Researcher: How does a nanobody grip a site where greasy side chains lie among charged ones, beside backbone that needs hydrogen-bond partners? The target is a DUF1801 domain-containing protein from Stenotrophomonas.

Target sequence: MTAPVDFTAKCFGANLRLTRDSDSSWRISLYTFVGKNKTLRNIAFACTHPGKVPRVVPPDADADTPAALWLGSAAFDLPDTLAPKIQAFLAEHAKGGAA

Starting nanobody: EVQLVESGGGVVQPGGSLRLSCAASGFTFKIYTMSWVRQAPGKGPEWVSSIFNIFGFTLYADSVKGRFTISRDNSKNTLYLQMNSLRPEDTALYYCARDPLYDEEVSEYFDFDHSSQGTLVTVSS

In silico complex, binder last:
Amino acid sequence: MTAPVDFTAKCFGANLRLTRDSDSSWRISLYTFVGKNKTLRNIAFACTHPGKVPRVVPPDADADTPAALWLGSAAFDLPDTLAPKIQAFLAEHAKGGAA
Amino acid sequence: EVQLVESGGGVVQPGGSLRLSCAASGFTFKIYTMSWVRQAPGKGPEWVSSIFNIFGFTLYADSVKGRFTISRDNSKNTLYLQMNSLRPEDTALYYCARDPLYDEEVSEYFDFDHSSQGTLVTVSS
């Protein structure tokens, strides 16, 4: 059993958290805070099936599509500056080093 | 150069309506989350509303919810704020602001990297 790992950043003005929990599933949350009490507001959430790894898809300038993070059938656009940072994080933590 | 130029302010009676515009240039407008902020005389800035590039998701301060509508037209690089049922407490300098695409630190706040100078909205009888 591996300890959870987190990647966090601002992503298009929202807060992003990408987590591998102890059962090797991956979760993404996009969230923000609203009001004077700073109530947390979820914008989007997705997870992978166990053993599946999220994938960064590079931008395509010809199709005018930004980079994206895929978790199963869910896709989340990424700023071009954030995409390589997530890809490096996945390379470090995602390969299922439980072999 | 990043520029944000707002317009549409003025004097209006309570219950009236105004529409603010914010013309953007010098950057790829459609990929940025954009916000309206207001500052009443003698007070600090108050966040009003945001529109995200992600799914067109919108948020409003409780004080304006149901009366104000944020929108954008990415083909015209323009952000809008439709203000209805205006009240004297809505009197403020209104400005638009751009959130950066990326920051390595999360926060409870919108962290604007550019803002316009503001347009005055006065609601009085």

Modeller: Both structures and outcomes here are computed predictions, with no binding measurements behind them. Numbering runs sequentially along each chain, without an antibody scheme. Initially, binder Phe52, Ile54, Phe55 and Phe57 cover a largely hydrophobic patch, while the long third binding loop hydrogen-bonds to target Lys10 and Phe12.

Researcher: What do the binder mutations Leu101Tyr and Val106Tyr do together?

Modeller: Computed binding goes down. Leu101 lay against target Phe12 and Pro79, and Val106 against target Thr8, Ala9 and Asn15. The mutant cannot be placed reliably. Either larger ring might crowd its site.

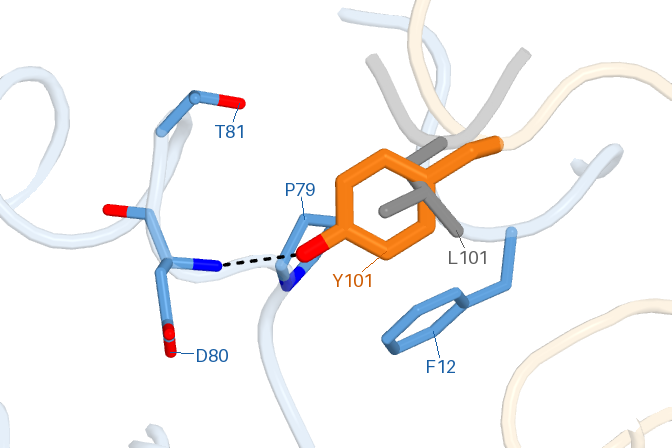
Leu101Tyr is shown near target Phe12 and Pro79, with the old side chain gray, the new one orange and target residues blue. The close-ups each come from a single predicted structure, whose polar contacts are dashed; the text follows the consensus of the predictions, so the two can differ.

Researcher: And Ile54His?

Modeller: The predicted effect is negative. Ile54 touched target Phe12 and Leu30, and no dependable arrangement emerges with histidine. In this sequence, a more polar ring may replace those greasy contacts poorly.

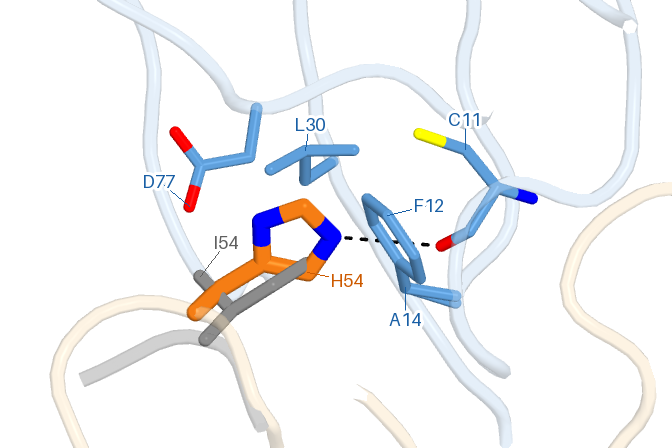
Ile54His is shown with target Phe12, Leu30 and Asp77.

Researcher: What about Leu101Pro?

Modeller: Computed binding goes up, making this the baseline. Proline keeps leucine's backbone hydrogen bond to target Phe12 and its packing against Phe12 and Pro79. Its ring may hold the loop in a suitable shape. Binder Ile31 and Tyr32 gain contact with target Phe12 as binder Asn53 loses its packing there, and binder Ile54 reaches target Ile43.

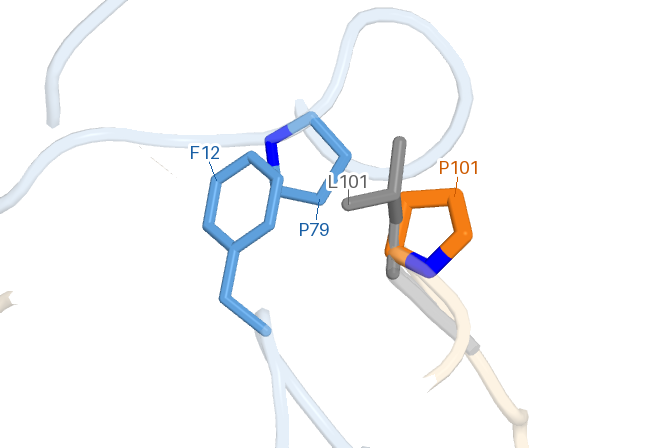
Leu101Pro is shown beside target Phe12 and Pro79.

Researcher: How does Glu104Tyr fare?

Modeller: It lowers computed binding. Glu104 only grazed target Thr8 and Ala9, and the mutant's placement is uncertain, so the contacts do not explain the loss.

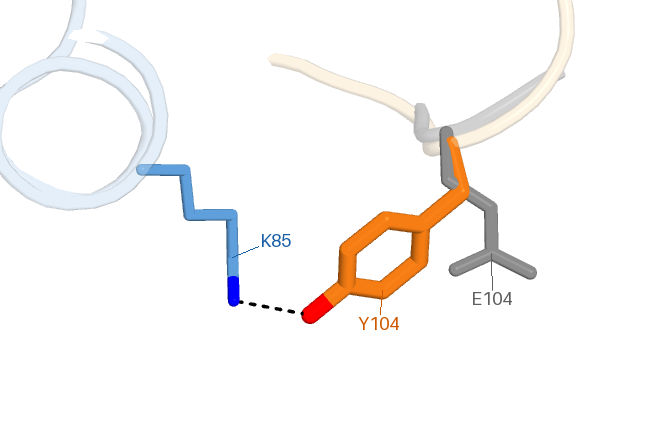
Glu104Tyr is shown with target Lys85.

Researcher: Asn53Leu with Asp103Gly?

Modeller: The pair has a negative predicted effect. Leu53 rests against target Asp77, which asparagine only brushed. Gly103 keeps the backbone bond to target Lys10 but loses the packing, and binder Ser107 loses its hydrogen bond to that lysine. Glycine may loosen the loop, though neither mutation is isolated.

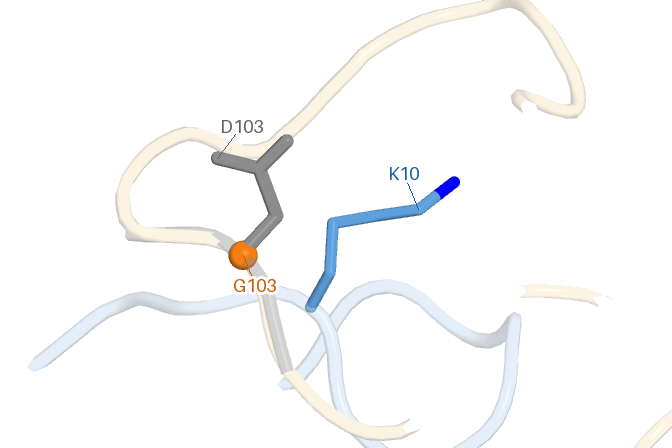
Asp103Gly is shown beside target Lys10.

Researcher: What happens with Pro101Phe?

Modeller: Computed binding goes down sharply. Proline's fit against target Phe12 and Pro79 gives way to an unreliable complex. Phenylalanine probably needs too much room, and it also removes the backbone constraint.

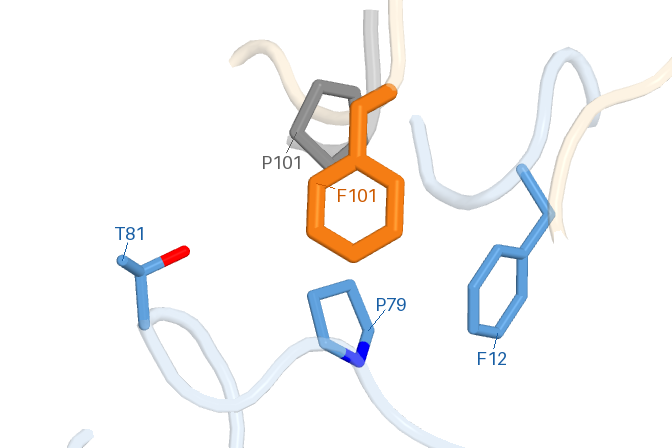
Pro101Phe is shown with target Phe12, Pro79 and Thr81.

Researcher: And Pro101Met plus Asp111Glu?

Modeller: The predicted effect is negative, with no trustworthy placement. Asp111 had no lasting target contact, so I suspect the exchange of compact proline for flexible methionine beside target Phe12, but either could contribute.

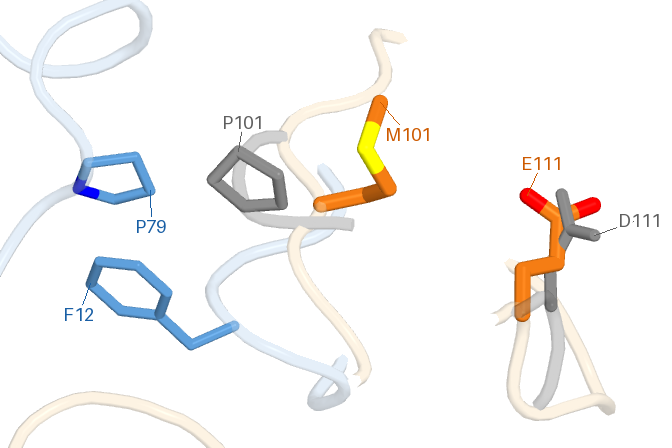
The Pro101Met, Asp111Glu mutant is shown with target Phe12 and Pro79.

Researcher: What about Thr33Met with Tyr102Asp?

Modeller: Computed binding falls steeply. Thr33 hydrogen-bonded to the backbone of target Phe12, while Tyr102 lay against target Ala9, Thr81, Leu82 and Lys85. The new arrangement is uncertain, but methionine lacks threonine's hydroxyl and aspartate lacks tyrosine's broad face, so both may matter.

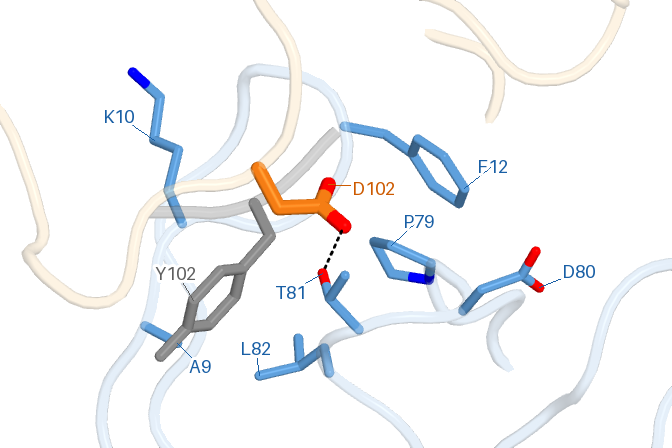
Tyr102Asp is shown near target Ala9, Thr81 and Leu82.

Researcher: Ile31Tyr with Asp103Ser?

Modeller: The predicted effect is positive, and both join the baseline. Tyr31 retains isoleucine's contact with target Phe12 and adds Pro66, a ring that aromatic side chains often pack well against. Ser103 preserves both the backbone bond and the packing at target Lys10, suggesting that a negative charge is unnecessary there. The credit cannot be divided.

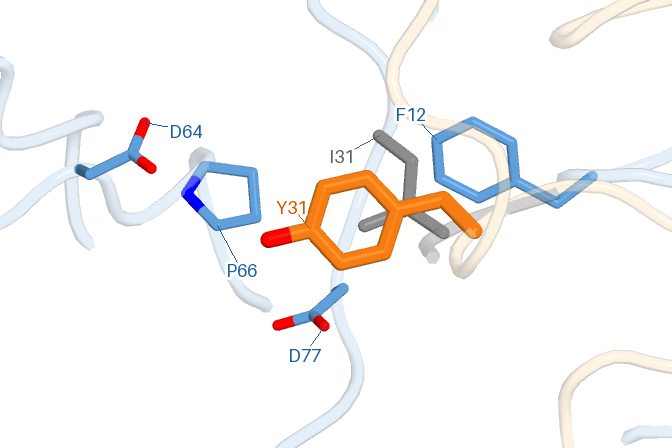
Ile31Tyr is shown with target Phe12 and Pro66.

Researcher: How do Asn53Val and Pro100Arg compare with that?

Modeller: Computed binding rises, so both carry forward. Val53 packs against target Phe12, which Asn53 only skimmed, while Arg100, like the proline, hardly meets the target. Binder Trp47 picks up target Val34, and binder Phe55 picks up target Phe76. However, binder Tyr31 and Tyr32 leave target Phe12, and binder Ile54 leaves target Ile43. Valine's greasy surface plausibly helps, but so might a change in loop shape.

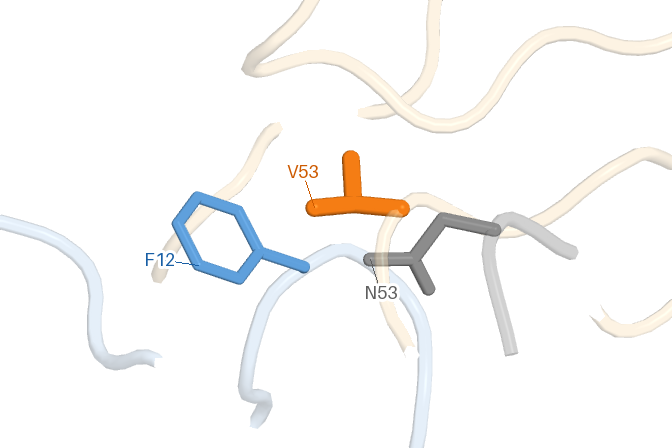
Asn53Val is shown beside target Phe12.

Researcher: What do Leu59Pro and Ser107Tyr do?

Modeller: Their predicted effect is strongly negative. Leu59 covered target Thr32, Val34 and Arg41, and Ser107 made a backbone hydrogen bond to target Asn15. The mutant has no convincing fit. Proline might disturb its strand, or tyrosine might crowd the loop.

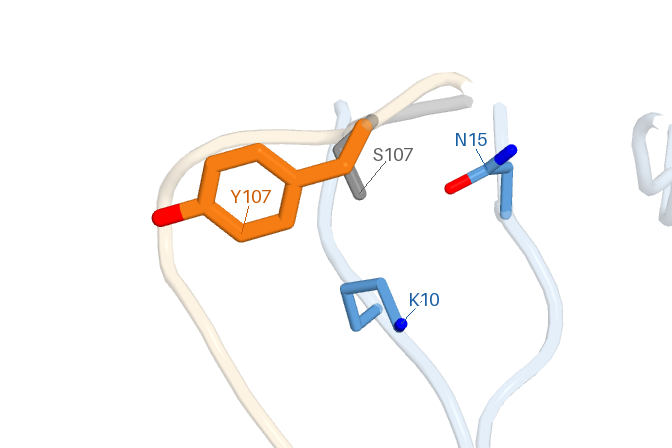
Ser107Tyr is shown with target Lys10 and Asn15.

Researcher: And Phe110Thr?

Modeller: Computed binding goes far down. Phe110 made only glancing contact with target Lys10, Gly13 and Thr32, yet the mutant cannot be positioned with confidence. Those contacts do not explain it; perhaps the ring supports the binder's own loop.

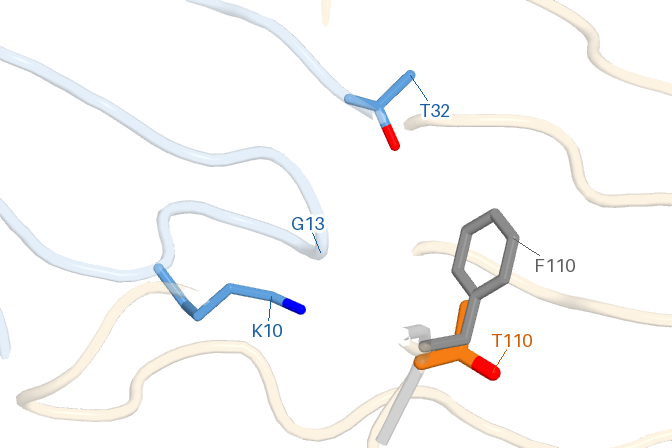
Phe110Thr is shown near target Lys10, Gly13 and Thr32.

Researcher: What does Tyr102Asp do alone?

Modeller: It has a large negative predicted effect. In this baseline, tyrosine spans target Pro79, Thr81, Leu82 and Lys85. Aspartate keeps Pro79 and hydrogen-bonds to Thr81 but loses the other two, and binder Pro101 comes off target Pro79. Binder Glu104 gains a salt bridge to target Lys85, but the new polar contacts apparently cannot repay the lost packing.

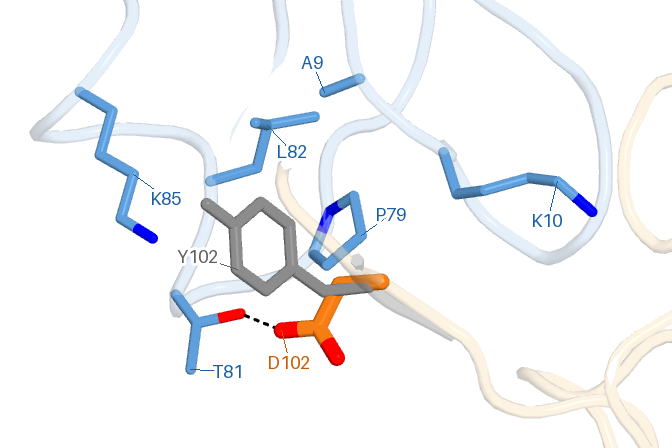
Tyr102Asp is shown with target Pro79, Thr81, Leu82 and Lys85.

Researcher: How about Ser107Gln?

Modeller: Computed binding drops sharply. Glutamine keeps the backbone bond to target Asn15 and adds a hydrogen bond to target Lys10, which also gains binder Asp99 and Arg100 as partners. Binder Tyr31 regains target Phe12. Meanwhile, binder Val106 loses target Thr8 and Ala9, and binder Trp47 loses target Val34. The longer side chain may shift the interface at the expense of that packing.

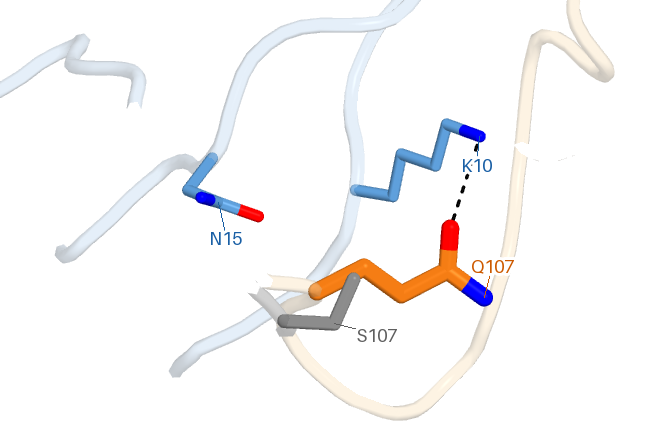
Ser107Gln is shown beside target Lys10 and Asn15.

Researcher: Phe52Leu together with Phe55Ile?

Modeller: The predicted effect is heavily negative. Phe52 covered target Gly13, Ala14, Thr32 and Ile43, a patch leucine scarcely reaches. Position 55 trades target Phe76 for Ile43, and the salt bridge from binder Lys30 to target Asp64 disappears. Hydrophobicity without the rings' reach seems insufficient, though the two mutations are not separated.

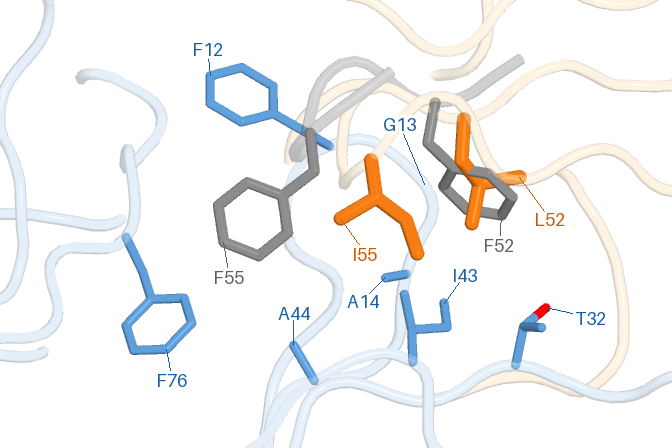
Phe52Leu and Phe55Ile are shown with target Ala14, Thr32, Ile43 and Phe76.

Researcher: What about Glu108Asp with Phe110Pro?

Modeller: Computed binding is essentially unchanged, and the baseline stays. Asp108 still touches target Phe33 and Lys38 and adds a backbone hydrogen bond to Lys38, while binder Tyr109 loses its packing there. Pro110 gives up phenylalanine's faint contacts. An aromatic ring at 110 is therefore dispensable in this pair; proline might preserve a loop shape that threonine cannot.

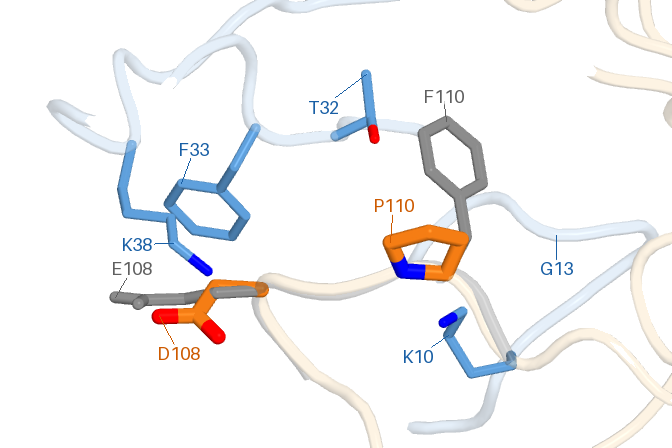
Glu108Asp and Phe110Pro are shown with target Lys10, Phe33 and Lys38.

Researcher: And Lys30Arg with Ile54His?

Modeller: Computed binding goes up, and both are kept. Arg30 retains the salt bridge to target Asp64 and adds a hydrogen bond to its backbone. His54 keeps isoleucine's contacts with target Phe12 and Leu30, adds Phe76, and hydrogen-bonds to the backbone of target Asp77. Since Ile54His alone is unfavorable in the starting design, either the altered surroundings now accommodate it or arginine outweighs its cost.

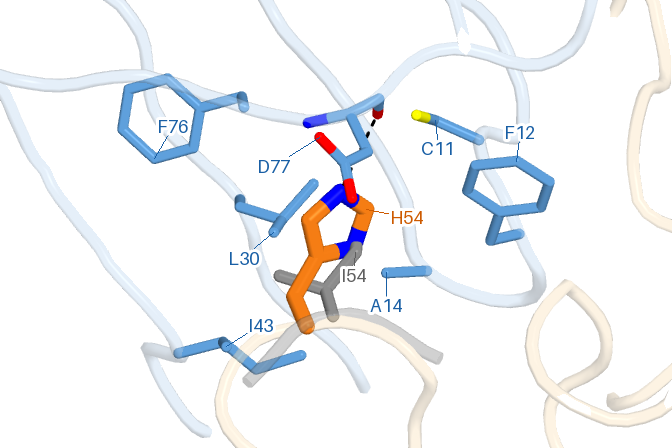
Ile54His is shown with target Phe12, Leu30, Phe76 and Asp77.

Researcher: Which design comes out best overall?

Modeller: That one, with computed binding far above the start. It carries Lys30Arg, Ile31Tyr, Asn53Val, Ile54His, Pro100Arg, Leu101Pro and Asp103Ser.

Final sequence: EVQLVESGGGVVQPGGSLRLSCAASGFTFRYYTMSWVRQAPGKGPEWVSSIFVHFGFTLYADSVKGRFTISRDNSKNTLYLQMNSLRPEDTALYYCARDRPYSEEVSEYFDFDHSSQGTLVTVSS

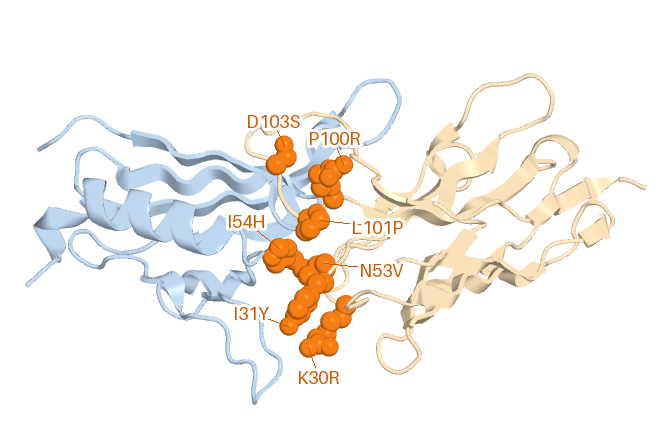
The final complex is shown with the target pale blue, the binder pale orange and the side chains that differ from the start as orange spheres.

Researcher: What does this target want from a binder?

Modeller: The predictions favor surrounding target Phe12 with binder Val53, His54 and compact Pro101, while binder Thr33, Pro101 and Ser103 hydrogen-bond to the target backbone. They favor broad aromatic faces at binder 102, toward target Leu82 and Lys85, and at the 52 and 55 pair, with hydrophobic Leu59 and Val106 alongside. Binder Arg30 suits target Asp64, and binder Tyr31 suits target Pro66, although among the retained mutations only Leu101Pro shows a benefit on its own.

They disfavor aromatic bulk at 101, aspartate at 102, tyrosine at 104, long side chains in place of Ser107 and threonine at 110. Extra hydrogen bonds appear worthwhile here only when the surrounding packing survives.